# Mutations in a minibinder against an Acinetobacter immunity protein 35 domain-containing protein

A loop valine, contacted by both backbone and side chains of the binder, marked the site on the target, an immunity protein 35 domain-containing protein from Acinetobacter. All structures and binding effects described here were computed, and confirming them would take experiments.

Target sequence, possibly one domain of the protein: MIEFEIAKQLVDKELIKISQDNGTDCMIYGIKGDIETGWLFSYNTVEFLKNNQSIYGLVGNLPLFISKDGELSYLQISSNE

Starting 80-residue binder: GSFRFRNKIIHMRIENGELVLEGPGLEDFLEELARAIRRYGLEEYWRAFENASTPEEKAVILVALHNRIMDHDWEFARRQ

Structure prediction before any mutation:
Amino acid sequence: MIEFEIAKQLVDKELIKISQDNGTDCMIYGIKGDIETGWLFSYNTVEFLKNNQSIYGLVGNLPLFISKDGELSYLQISSNE
Amino acid sequence: GSFRFRNKIIHMRIENGELVLEGPGLEDFLEELARAIRRYGLEEYWRAFENASTPEEKAVILVALHNRIMDHDWEFARRQ
């Protein structure tokens, strides 16, 4: 079981990759706390979050989930009717 | 719920005074958005998006709508 500080470091590393892949800097803006199975990190671009430049904001970018075992994934609910 | 290793990042830009969405899987994103709006009762956000007078305002609303959907998805997943 990992500590939150390690989980944060894993997310920061992934955000560097996401920033490089998308040509724009990203940052965390929301963390849903220490839940039973892990932590959920919401992110968007620095341009949107710090400079209020909404057109540079991302959509479809799923929150990053770090499990208590240190595994990175994305949270998405499958649609059904 | 389910978790995925990659997500569908959609970029926005303004072209000739119109908001343009662009990214891999845009059609899938729009379909999922429509289903989530119905599932979570977020039609007021979509109407606000459609009625917004500038592409900048539309972008703000779309990010807000996306964020609301992600919050609802998380709440739904926690209960499973």

That valine, target V59, paired its backbone with binder I10 and lay against binder F29, L62 and H66. The binder's third helix ran from target S54 and I55 to target K32, L75 and I77. Each step mutated the incumbent, the best binder so far, and was compared with it.

Step 1. F5Y, A59L and F76P together scored far below the starting design. Loop residue F5 had grazed target Y74, while A59 and F76 in the third helix had met target S54/I55 and I77, respectively. The variant could not be placed reliably. Proline may have disrupted the helix, but its effect was not isolated.

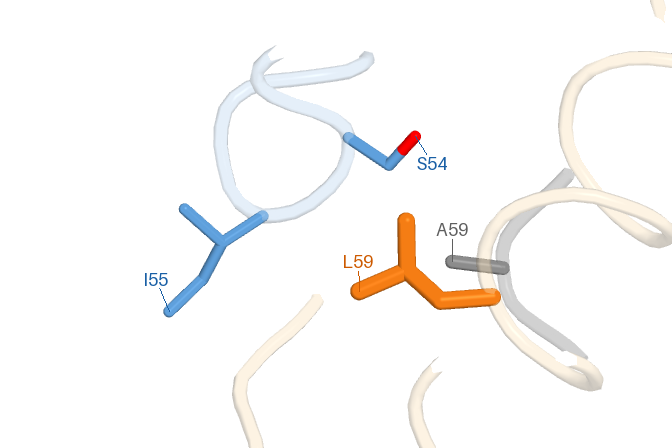
A59L beside target S54 and I55, with the old side chain gray, the new one orange and target residues blue, as in all close-ups. Only one of the repeated predictions is pictured each time, with dashes for its possible hydrogen bonds; some don't hold up in repeat predictions, and the text doesn't count them.

Step 2. D73M raised predicted affinity sharply and gave a new incumbent. In the third helix, aspartate had touched only target I77, whereas methionine also reached target L62 and L75. A flexible nonpolar chain probably suited this hydrophobic patch better than a charge. Binder K8 also gained backbone hydrogen bonds to target G60 and N61.

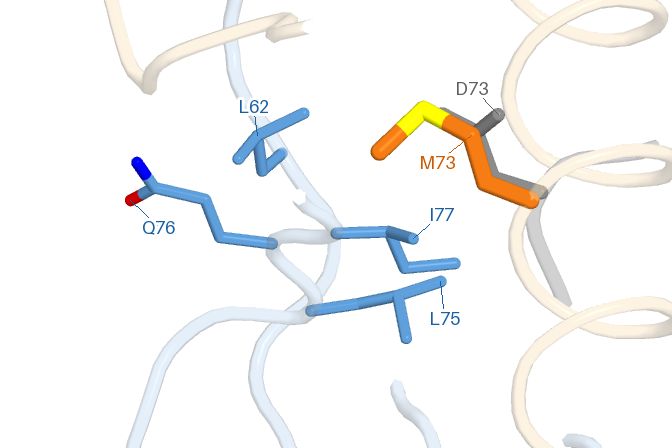
D73M with target L62, L75, Q76 and I77.

Step 3. M12F with H66L was predicted to be severely damaging. M12, in the first strand, had rested on target I55 and G57. H66, in the third helix, had covered target V59 to N61 and hydrogen-bonded to the G60 backbone. Leucine cannot make that side-chain bond, but no dependable model of the complex emerged to test this explanation.

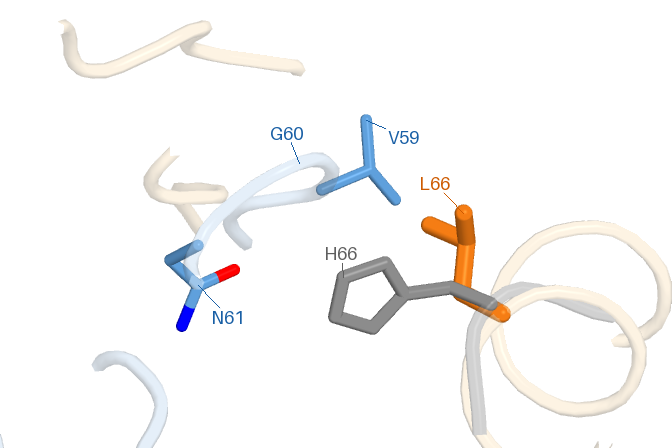
H66L, overlaid on the earlier pose, near target V59, G60 and N61.

Step 4. Predicted affinity fell steeply with N7S and I10F. Both loop positions kept their contacts, serine with target L62 and Y74 and phenylalanine with target V59. Binder F29 and F76 lost packing elsewhere, but the direct contacts did not explain the decline.

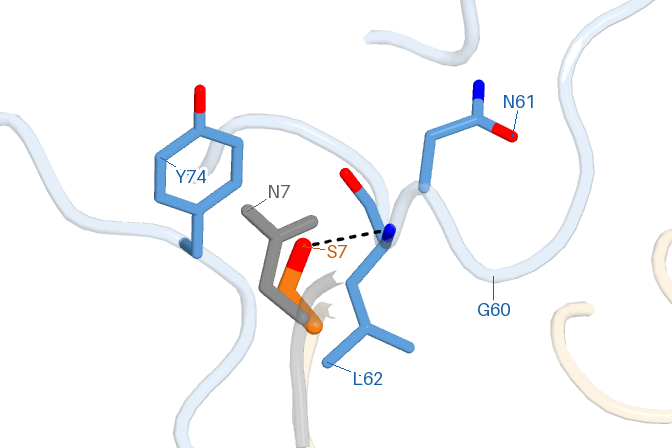
N7S with target G60, N61, L62 and Y74.

Step 5. H66R scored below the incumbent. Arginine stayed on target V59 and hydrogen-bonded to target Y29 and N61, but gave up histidine's packing and backbone bond at target G60. A close fit to this glycine apparently mattered more than new polar partners.

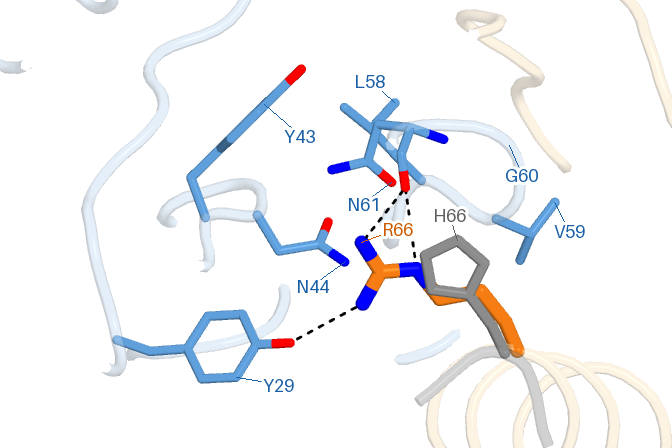
H66R among target Y29, V59, G60 and N61.

Step 6. N7W and R13I lowered predicted affinity greatly. Tryptophan lay on target G60, abandoning asparagine's contacts with target L62 and Y74, and binder K8 lost its backbone bonds. Strand position 13 went from brushing target I55 to packing against target Y56. The bulky ring may have displaced the binder's loop.

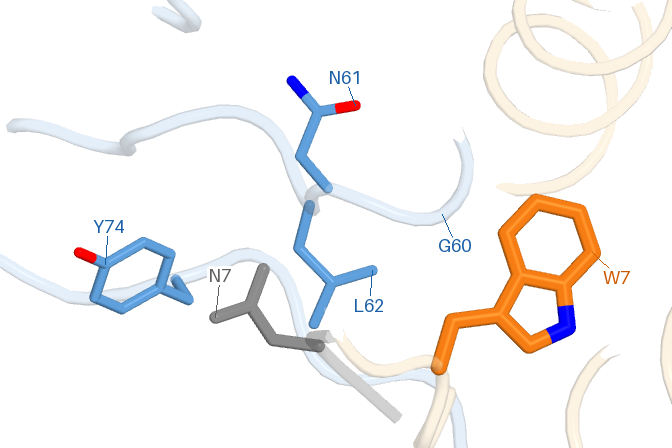
N7W near target G60, N61, L62 and Y74.

Step 7. K8Y with H11R was predicted to be advantageous, and both were carried forward. Tyrosine kept the loop's backbone bonds and added packing against target G60. Strand position 11 exchanged contact with target L58 for a hydrogen bond to target N22. Either change could have supplied the gain.

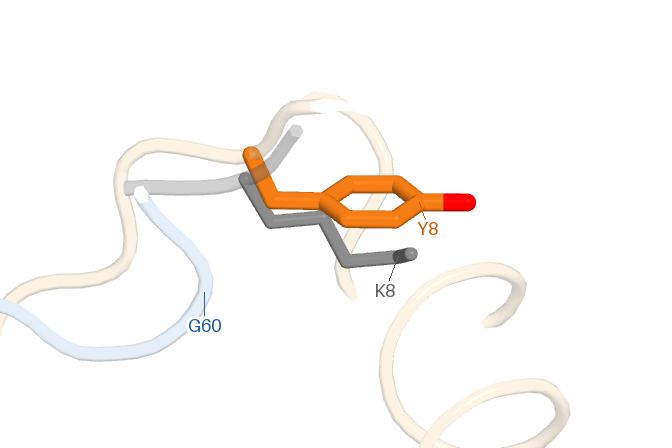
K8Y beside target G60.

Step 8. Y8R, R11L and L62P scored far below the incumbent. Position 8 kept its backbone bonds but lost packing against target G60, and position 11 left target N22 for Y56. In the third helix, proline scarcely reached target V59, which leucine had covered, and it may also have distorted the backbone.

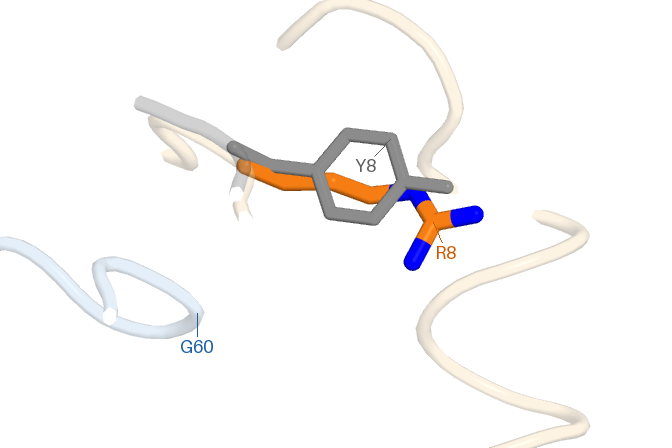
Y8R beside target G60.

Step 9. S2K, R13A and R39E were predicted to be highly damaging. Lysine, near the binder's N-terminus, settled against target N80, while position 13 remained marginal. R39, in the first helix, had formed a hydrogen bond with target S79 and a salt bridge with target E81. Glutamate kept neither, plausibly because like charges repel.

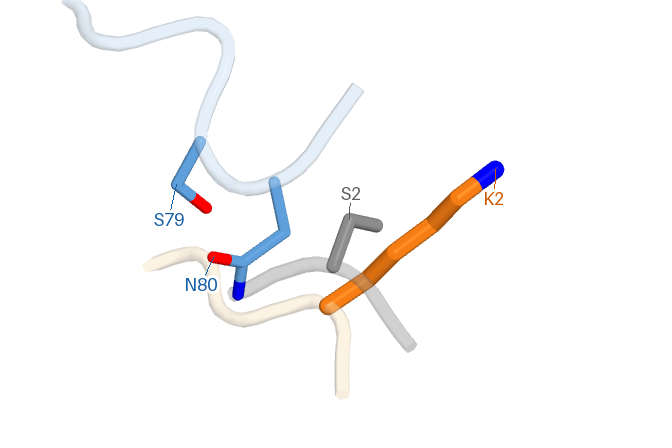
S2K with target S79 and N80.

Step 10. With A59G and F76L, predicted affinity fell. Glycine lost alanine's contact with target I55, and leucine retained target I77 but not S79. Both mutations trimmed packing along the third helix, and this comparison could not separate them.

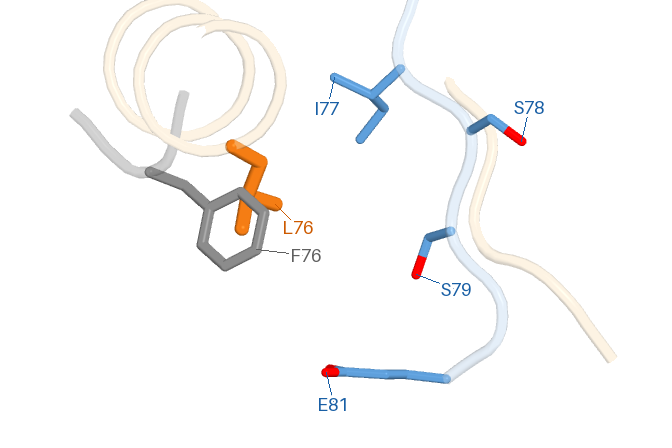
F76L near target I77, S78, S79 and E81.

Step 11. R6V scored below the incumbent. This loop arginine had only skimmed target G60, L62 and Q76, and valine still skimmed G60 and L62. The contacts offered no clear explanation.

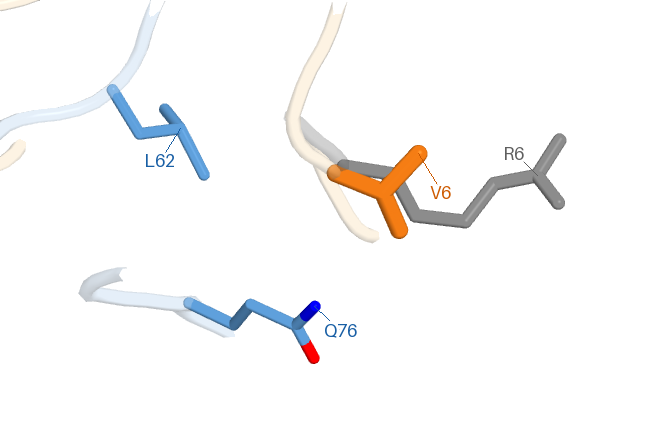
R6V with target L62 and Q76.

Step 12. The pairing of N7R and H66F was predicted to be damaging. Arginine hydrogen-bonded to target Y74 instead of the target L62 backbone. Phenylalanine stayed against target G60 and N61 but lost V59 and the bond to G60. Losing bonds to the target's backbone was a plausible cost at both positions.

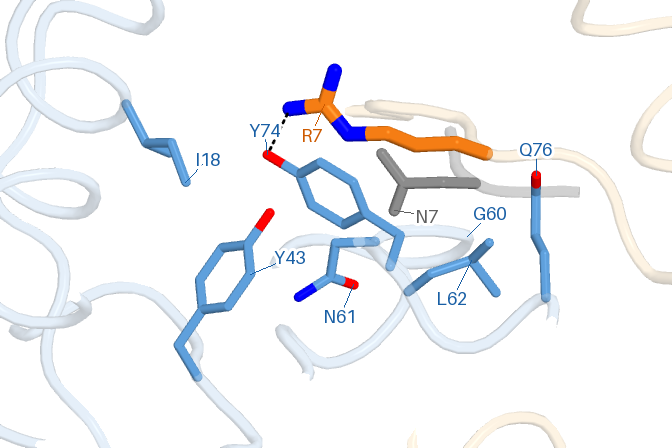
N7R among target G60, N61, L62 and Y74.

Step 13. A59G alone lowered predicted affinity. Without the methyl group that had met target I55, the position made no lasting contact, and glycine may also have loosened the helix. This mutation could therefore have accounted for the decline in step 10.

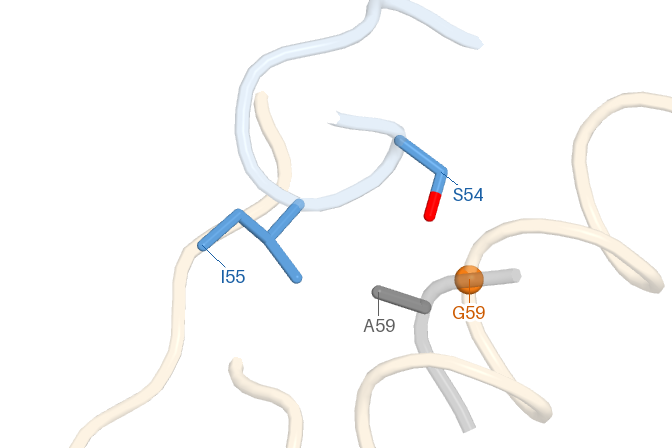
A59G beside target S54 and I55.

Step 14. Y8K, V63L and F76E scored above the incumbent and were all retained. In the third helix, valine had touched only target F48, whereas leucine also reached target S54, G57 and V59. The restored lysine kept the backbone bonds at position 8, and glutamate still met target I77. Fuller packing by leucine was a likely contributor, although it was never tested alone.

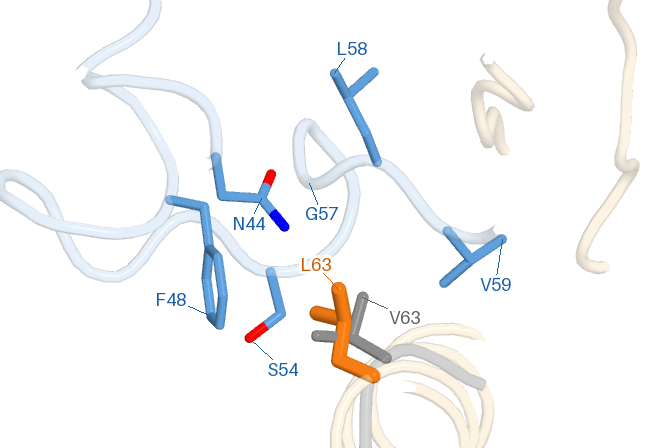
V63L among target F48, S54, G57 and V59.

Step 15. Predicted affinity fell with L62V, L63H and M73W. Valine preserved contact with target V59, histidine added target L58 and a bond to the target S54 backbone, and tryptophan added target P63 and Q76. Binder H66, however, lost a hydrogen bond to target N61. Burying polar histidine or fitting bulky tryptophan may have outweighed the extra contacts.

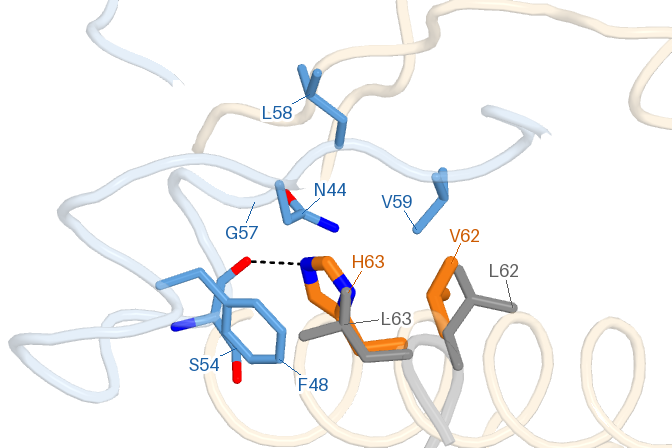
L63H and L62V near target F48, S54, G57, L58 and V59.

Step 16. R6E, R11L and L63Y scored below the incumbent. Position 6 stayed peripheral, and position 11, previously in light contact, settled against target Y56 and L58. Tyrosine at 63 kept target F48 but lost S54, G57 and V59, suggesting that its ring fitted less well than leucine.

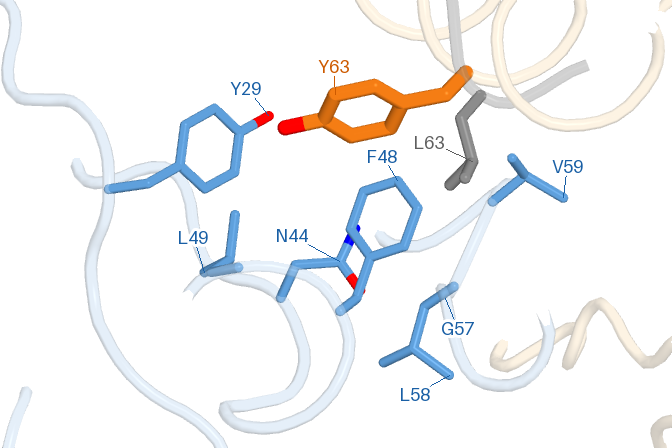
L63Y among target F48, G57, L58 and V59.

The best design came from step 14 and scored far above the start, with a confidently predicted interface. Its net mutations were H11R, V63L, D73M and F76E.

Final binder: GSFRFRNKIIRMRIENGELVLEGPGLEDFLEELARAIRRYGLEEYWRAFENASTPEEKAVILLALHNRIMDHMWEEARRQ

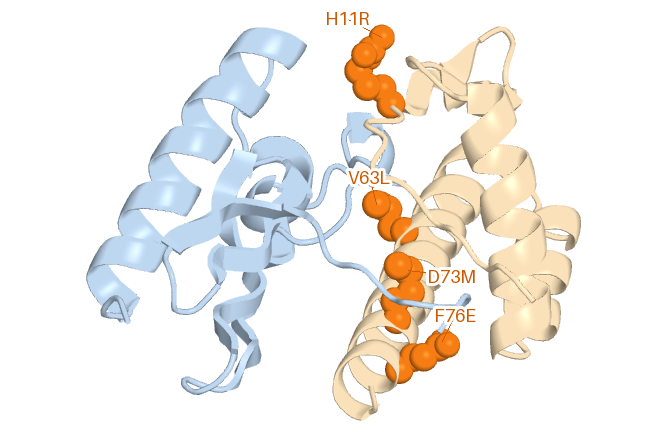
The final complex, with the target pale blue, the binder pale orange and side chains that differ from the start as orange spheres.

Overall, the predictions favored a binder that paired its backbone at positions 8 and 10 with target V59 to N61, supported by asparagine at 7 and histidine at 66 hydrogen-bonding to the target's backbone. Along the third helix they favored nonpolar side chains of matched size: alanine at 59 against target I55, leucines at 62 and 63 around target V59 and, most clearly, methionine at 73 against target L75 and I77. Binder D71 and W74 engaged target K32 but were never varied.

The predictions directly disfavored valine at binder position 6, glycine at 59, arginine at 66 and aspartate at 73. On the weaker evidence of combined mutations, they also argued against proline in the third helix, glutamate at 39, large residues at 7, nonpolar replacements at 66 and aromatic rings at 63.